Interviewer: The target is a DUF479 domain-containing protein from Leucothrix, possibly just one domain of it: MNYLAHLYLSQDECLSKTGNIMADFLKHVNLAEQPQGILDGIKNHQATDKFTDNHPLILGLKREFDPSYRRFVPIIIDVAYDHMLAKSWDRYHDEDLRVFTALSYTQLAAAERYMPTTMSHRLREISKHDWLASYVGVEAVEKTLIAISNRMRFDNHLDQSYGEVLQLYHLIEETFHDFFPELCAHIRAQNIESRAKVLCEVF

The starting binder is a nanobody: EVQLVESGGGLVQPGGSLRLSCVGSGRTDSIVLYGWYRQAPGQEPEFLARITRSGRIKYADSVKGRFTISRDLAKSTVYLQMDYLKPEDTAVYYCNAILLDAAGQAWGQGTQVTVSS

Predicted structure:
Amino acid sequence: MNYLAHLYLSQDECLSKTGNIMADFLKHVNLAEQPQGILDGIKNHQATDKFTDNHPLILGLKREFDPSYRRFVPIIIDVAYDHMLAKSWDRYHDEDLRVFTALSYTQLAAAERYMPTTMSHRLREISKHDWLASYVGVEAVEKTLIAISNRMRFDNHLDQSYGEVLQLYHLIEETFHDFFPELCAHIRAQNIESRAKVLCEVF
Amino acid sequence: EVQLVESGGGLVQPGGSLRLSCVGSGRTDSIVLYGWYRQAPGQEPEFLARITRSGRIKYADSVKGRFTISRDLAKSTVYLQMDYLKPEDTAVYYCNAILLDAAGQAWGQGTQVTVSS
Repeated sequence: MNYLAHLYLSQDECLSKTGNIMADFLKHVNLAEQPQGILDGIKNHQATDKFTDNHPLILGLKREFDPSYRRFVPIIIDVAYDHMLAKSWDRYHDEDLRVFTALSYTQLAAAERYMPTTMSHRLREISKHDWLASYVGVEAVEKTLIAISNRMRFDNHLDQSYGEVLQLYHLIEETFHDFFPELCAHIRAQNIESRAKVLCEVF
Repeated sequence: EVQLVESGGGLVQPGGSLRLSCVGSGRTDSIVLYGWYRQAPGQEPEFLARITRSGRIKYADSVKGRFTISRDLAKSTVYLQMDYLKPEDTAVYYCNAILLDAAGQAWGQGTQVTVSS
């Protein structure tokens, strides 16, 4: 799952949301220095990805992609699924998407002192133009895949994968709506973050 | 672009009630939620309550059942009704707004609440 989905699966507080994002930025993180709420958010993110990566619906969807994209298919699905979540947001959440993203950016900013520089920089860029709410438009998938391709240190063709997303669009959408409720139920049952309490400054 | 002004603070006896108001001005159509916070001397700010544009409400556990947030969208005003006040509720109370368009917060200047016999 990518940023919007991981924020969706977080608790409504700053340390949970920060931990659920920080799991992608661990290279320069000293876990011993992190508050428990962030540590539990990292575990929640890892449980989300483990369930996703091993799920039969996701494994089946991966086989539908052109073999030339095989090494990138997990990234493509993660980005495409943030689009599917944003597009169908009112099906899964009773608050407006732009209210949810605005609150989330504020909660993340309140925990900036715990973040590695690469994480804080990325989140500032995302929040400037409400990138996460822009996922309602499918063109945000193309822009995101290009941005990820440009950050890779090696030659790749991930920036050309948008055609696969469009070709498989309805299959991706159907599979998302079958999968995502199972993911939400699984994460709720794991109850990884239920004991975390907010110790952030303001939020 | 958004200004917030709190009012309604003051001195009250334990067990008493106060109603705080926060009036927004400027680009109030950009506000997606209002919040109430407090800070006692030497302590970190504490979240109390928030209400979104759609009317979803959250309370901190420390005030749930005693404090009630409400709003009047036509007046760009948010309220905090505080009942059964205790000496530990003594603090400066701040209104906050989160803005659409990625980023801004607005804060009021604060209003003093003192709960003392």

Where does it sit?

Designer: Numbering sequentially along each chain, it covers target helices around residues 98 to 109 and 127 to 128, plus loops carrying Asp12, Asp94 to Asp96, His129, Asp130 and the C-terminal tail. All structures and outcomes here are computed, not measured.

Interviewer: The first step changes the binder's Ser54 to Ala, Asn96 to Gln and Leu100 to Ile. What happens?

Designer: Predicted binding is about the same, so the starting design stays. In CDR2, Ala54 gives up a hydrogen bond to the target's Glu95. In CDR3, Gln96 remains peripheral, and Ile100 rests against the target's Arg98 as leucine did.

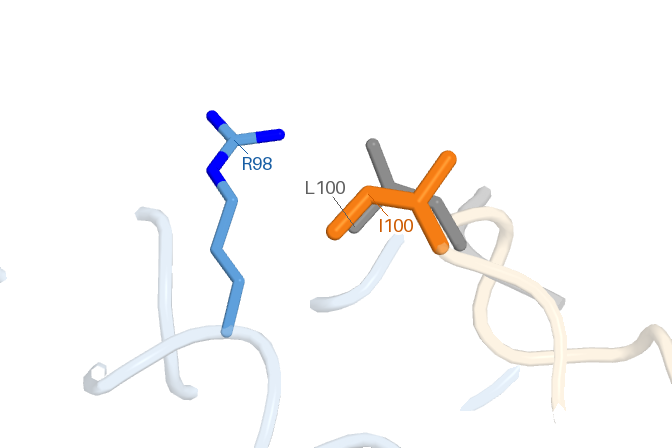
Leu100 to Ile beside the target's Arg98, with the old side chain gray, the new one orange and target residues blue. Dashes in these pictures mark polar contacts in a single prediction; the discussion ignores those that don't recur across predictions.

Interviewer: What about Ser54 to His with Arg56 to Leu?

Designer: That is expected to be a weaker binder. His54 trades the Glu95 hydrogen bond for contact with the target's Asp96, and Leu56 loses a salt bridge to the target's Asp94. The pose shifts, costing the binder's Thr52 and Lys58 hydrogen bonds too. Either edit could be responsible.

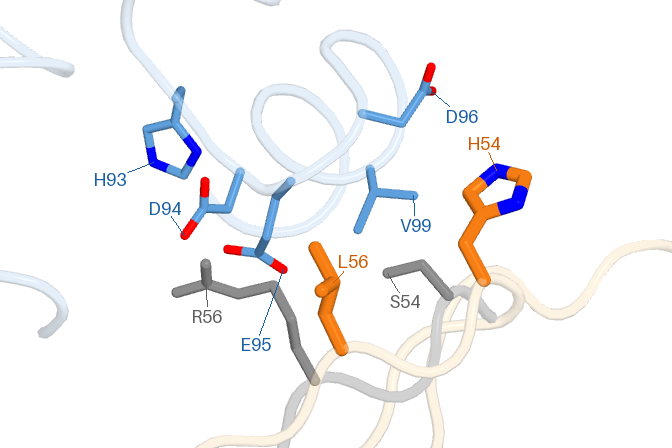
Ser54 to His and Arg56 to Leu near the target's Asp94, Glu95 and Asp96.

Interviewer: And Arg50 to Gly with Thr52 to Gln?

Designer: A far weaker binder is expected, with no reliable placement on the target. Arg50 paired with the target's Asp12 and lay against its Leu103, while Thr52 hydrogen-bonded to its Glu95 and touched its Val99. Two CDR2 anchors may have gone at once.

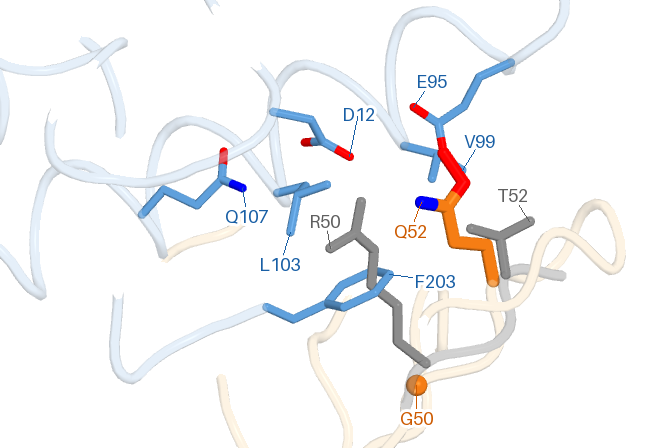
Arg50 to Gly and Thr52 to Gln near the target's Asp12, Glu95, Val99 and Leu103.

Interviewer: Suppose the only edit is Leu100 to Trp.

Designer: Expected binding hardly changes, and the edit is not kept. Tryptophan leans on the target's Arg98 just as leucine did, so extra bulk seems to add little there.

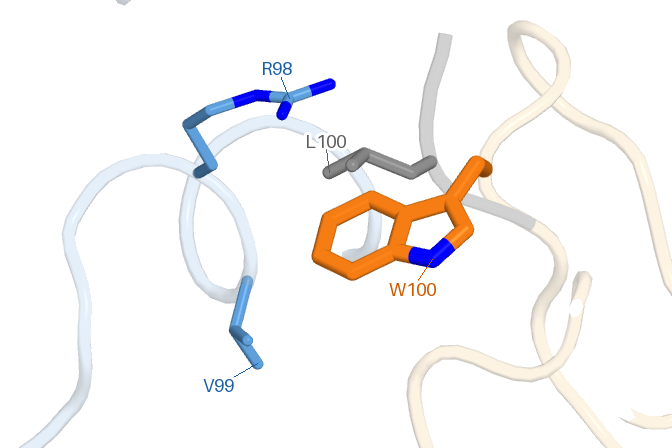
Leu100 to Trp beside the target's Arg98 and Val99.

Interviewer: How does Arg50 to Gly fare with Leu100 to Val?

Designer: It is expected to be a weaker binder. Valine still meets the target's Arg98, but glycine has no side chain to reach its Asp12 or Leu103. The nanobody shifts, and its Thr52 leaves the target's Glu95. I suspect the missing arginine.

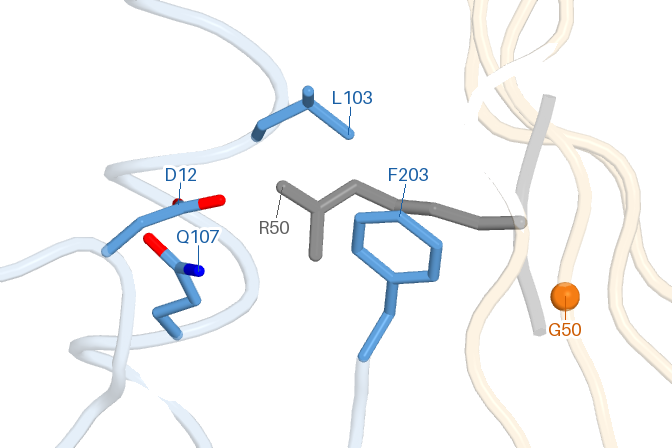
Arg50 to Gly near the target's Asp12, Leu103 and Phe203.

Interviewer: Next come Val32 to Thr, Lys58 to Arg and Leu99 to Gln.

Designer: The prediction is a weaker binder. In CDR1, the more polar Thr32 only grazes the target's Val99, where valine sat snugly. Arg58 keeps the salt bridge to the target's Asp12 but loses the hydrogen bond to its backbone. Gln99 loses a faint contact, and the pose moves. No single cause stands out.

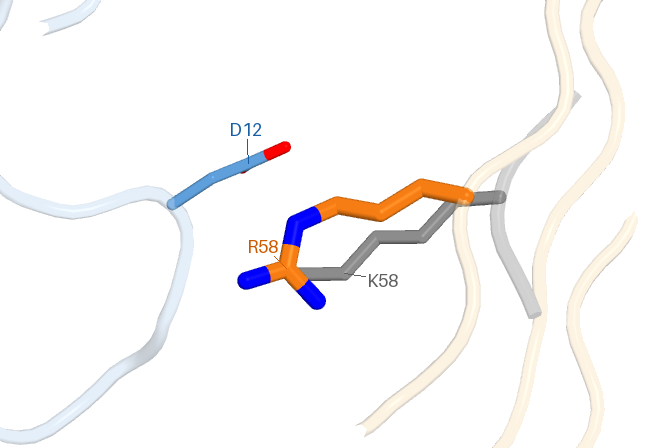
Lys58 to Arg beside the target's Asp12.

Interviewer: What of Arg50 to Tyr, Arg56 to Lys and Gln105 to Ile?

Designer: Again a weaker binder is expected, and its position is uncertain. Tyrosine cannot replace Arg50's salt bridge to the target's Asp12. The other edits alter residues that touched the target's Asp94, Glu95 and Thr106, so they may contribute.

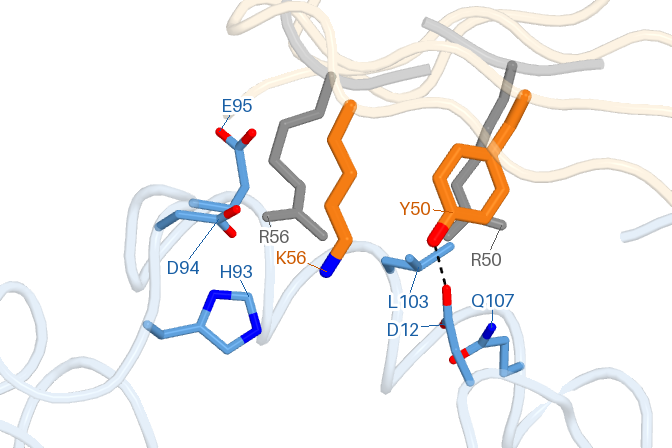
Arg50 to Tyr and Arg56 to Lys near the target's Asp12, Asp94 and Glu95.

Interviewer: And Thr52 to Ile with Leu100 to Val?

Designer: This is expected to be a much weaker binder, with no dependable pose. Isoleucine lacks the hydroxyl that threonine offered the target's Glu95. Since position 100 has tolerated other side chains, Thr52 is the likelier loss.

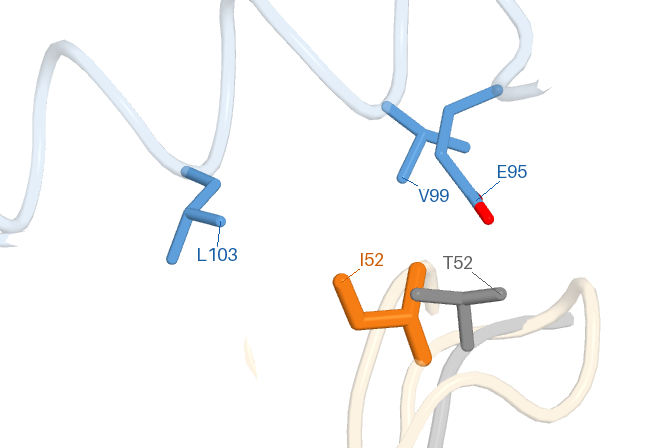
Thr52 to Ile near the target's Glu95, Val99 and Leu103.

Interviewer: What does Arg56 to Ile do alone?

Designer: It is expected to make a stronger binder, and this becomes the best design so far. Isoleucine still lies against the target's Asp94 and Glu95, without the salt bridge. That charge pair is apparently dispensable, and a compact, branched side chain may fit better, though the contacts don't show why.

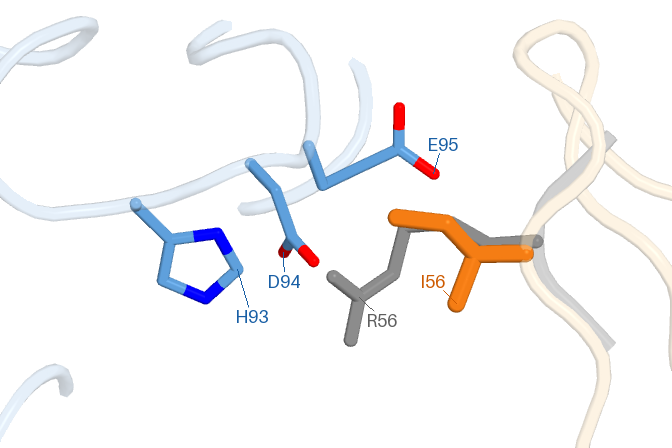
Arg56 to Ile beside the target's His93, Asp94 and Glu95.

Interviewer: On top of that, Ile98 to Val and Ala102 to Gly?

Designer: A stronger binder is expected, so both edits carry forward. The binder's Val98 keeps contact with the target's Ala102 and Thr106. Its Gly102 leaves the target's Lys128 and brushes Ser127, while framework Pro45 gains contact with the target's Val202. Smaller residues may let CDR3 settle more easily.

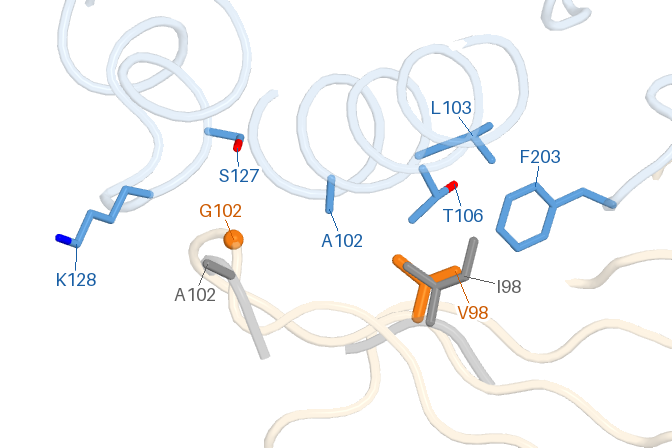
Ile98 to Val and Ala102 to Gly near the target's Ala102, Thr106, Ser127 and Lys128.

Interviewer: Then Arg50 to Lys with Leu100 to Trp?

Designer: That is expected to be a far weaker binder, and no convincing pose emerges. Trp100 alone made little difference earlier, which points to Lys50. Charge alone seems insufficient: arginine's longer reach and flat tip may be what engages both Asp12 and Leu103 on the target.

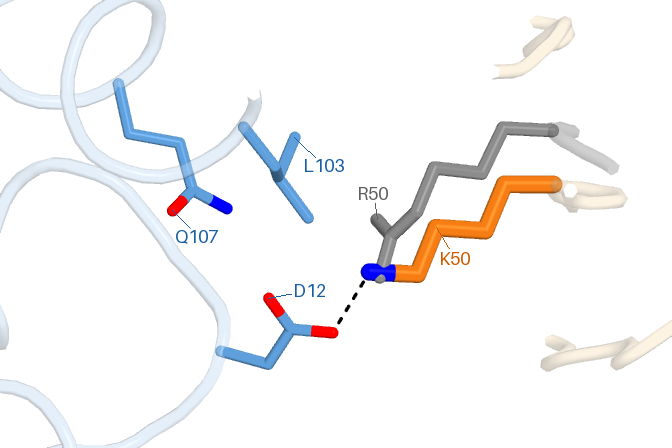
Arg50 to Lys near the target's Asp12, Leu103 and Gln107.

Interviewer: How about Leu100 to Gln, Asp101 to Tyr and Gly104 to Arg?

Designer: Together they are expected to give a stronger binder, now the best design so far. The binder's Asp101 sat near the target's Asp130, like charge against like, whereas Tyr101 rests on Asp130 and His129. Gln100 and Arg104 make only glancing contacts. The binder's Gly102 gains a backbone hydrogen bond with the target's Ser127, and its Ala103 meets the target's Tyr105. Relieving the repulsion plausibly helps, but this step doesn't isolate it.

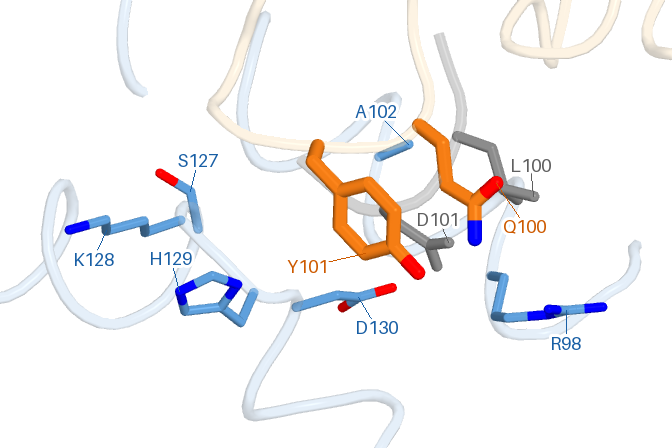
Leu100 to Gln and Asp101 to Tyr near the target's Arg98, His129 and Asp130.

Interviewer: What follows from Arg53 to Glu and Ala103 to Pro?

Designer: A much weaker binder is the expectation. In CDR2, Arg53 formed a salt bridge with the target's Asp96, and glutamate puts a like charge there instead. Pro103 keeps the target's Tyr105 but swaps Thr106 for Ala109, and may also constrain the loop.

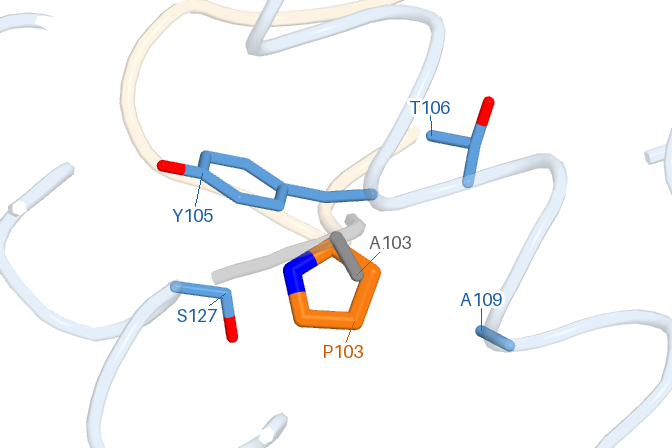
Ala103 to Pro near the target's Tyr105, Thr106 and Ala109.

Interviewer: And Tyr101 to Lys by itself?

Designer: It is expected to be a far weaker binder. Lysine might seem a natural partner for the target's Asp130, but it leaves that residue and His129, merely skimming Ser127 and Lys128. The binder's Val32 and Arg53 lose contacts too. The ring's broad surface appears to matter more than opposite charge.

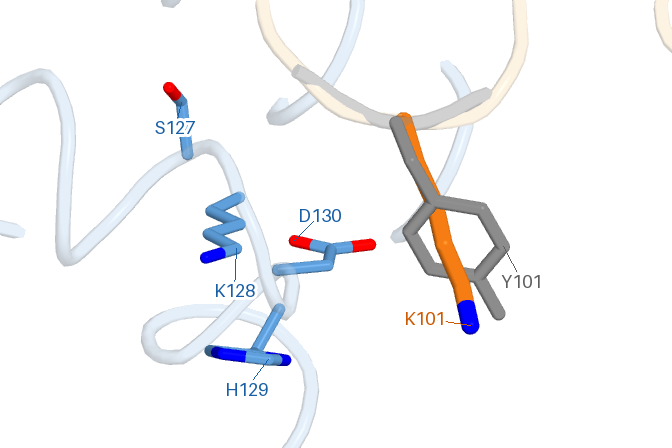
Tyr101 to Lys near the target's Ser127, Lys128, His129 and Asp130.

Interviewer: What about Arg53 to Lys with Gly102 to Asn?

Designer: This too is expected to be a much weaker binder. Lys53 holds neither the target's Asp96 nor its Val99, both of which arginine reached. Asn102 keeps the backbone bond to the target's Ser127 and adds contact with Lys128, so position 53 looks the likelier cause.

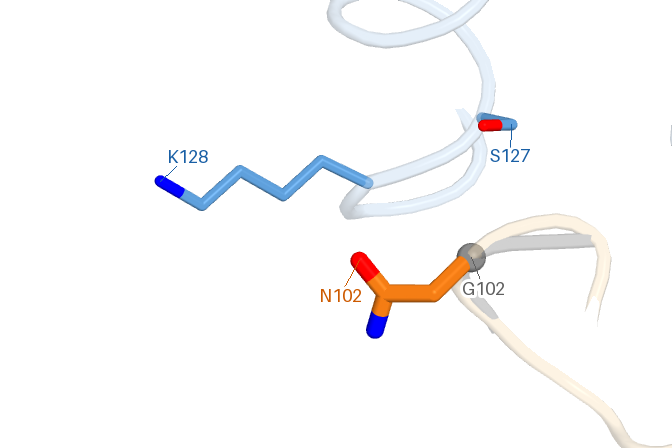
Gly102 to Asn beside the target's Ser127 and Lys128.

Interviewer: And Ile57 to Thr, Val98 to Ile and Gln100 to Leu?

Designer: Predicted binding is essentially unchanged, so the best design so far stands. Position 57 stays out of contact, Ile98 adds the target's Leu103, and Leu100 grazes its Arg98. New contacts with the target's Glu201 may offset losses at its Leu103 and Thr106.

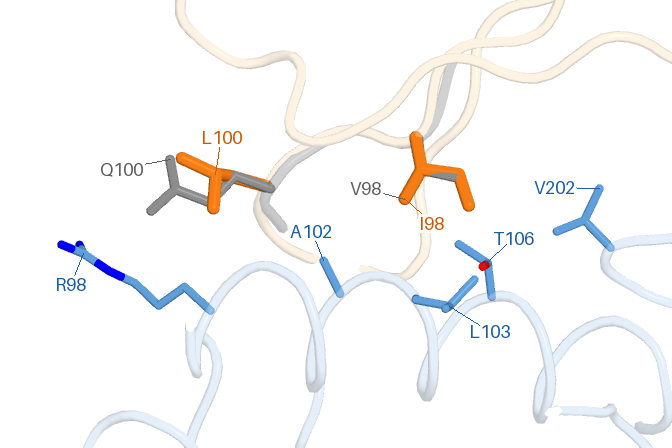
Val98 to Ile and Gln100 to Leu near the target's Arg98, Ala102, Leu103 and Thr106.

Interviewer: Which design is best overall?

Designer: The one carrying Arg56 to Ile, Ile98 to Val, Leu100 to Gln, Asp101 to Tyr, Ala102 to Gly and Gly104 to Arg. It is expected to be a far stronger binder than the start, with a confidently modelled interface.

Its sequence is: EVQLVESGGGLVQPGGSLRLSCVGSGRTDSIVLYGWYRQAPGQEPEFLARITRSGIIKYADSVKGRFTISRDLAKSTVYLQMDYLKPEDTAVYYCNAVLQYGARQAWGQGTQVTVSS

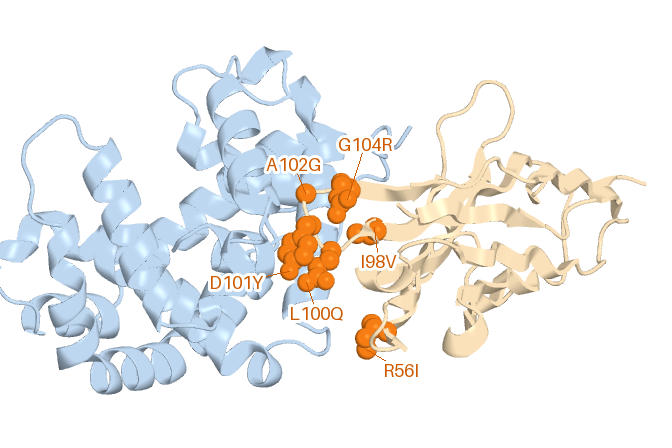
The whole final complex, with the target pale blue, the binder pale orange and side chains that differ from the start as orange spheres.

Interviewer: So what does this target want from a binder?

Designer: The predictions favor a CDR2 matched to its acidic loops: Arg50 and Lys58 for Asp12, Arg53 for Asp96, Thr52's hydroxyl for Glu95, and Ile56 against Asp94 and Glu95. The binder's Val32 and Leu33 cover the target's Val99 and Leu103, while framework aromatics meet its Val202 and Phe203.

In CDR3, they favor tyrosine at 101 against the target's His129 and Asp130, a backbone at 102 able to bond with its Ser127, and valine or isoleucine at 98. Position 100 is permissive. They argue against a charged residue at 101 and against replacing Thr52, Arg50 or Arg53, even with lysine for the arginines, although those three were only ever changed alongside other edits.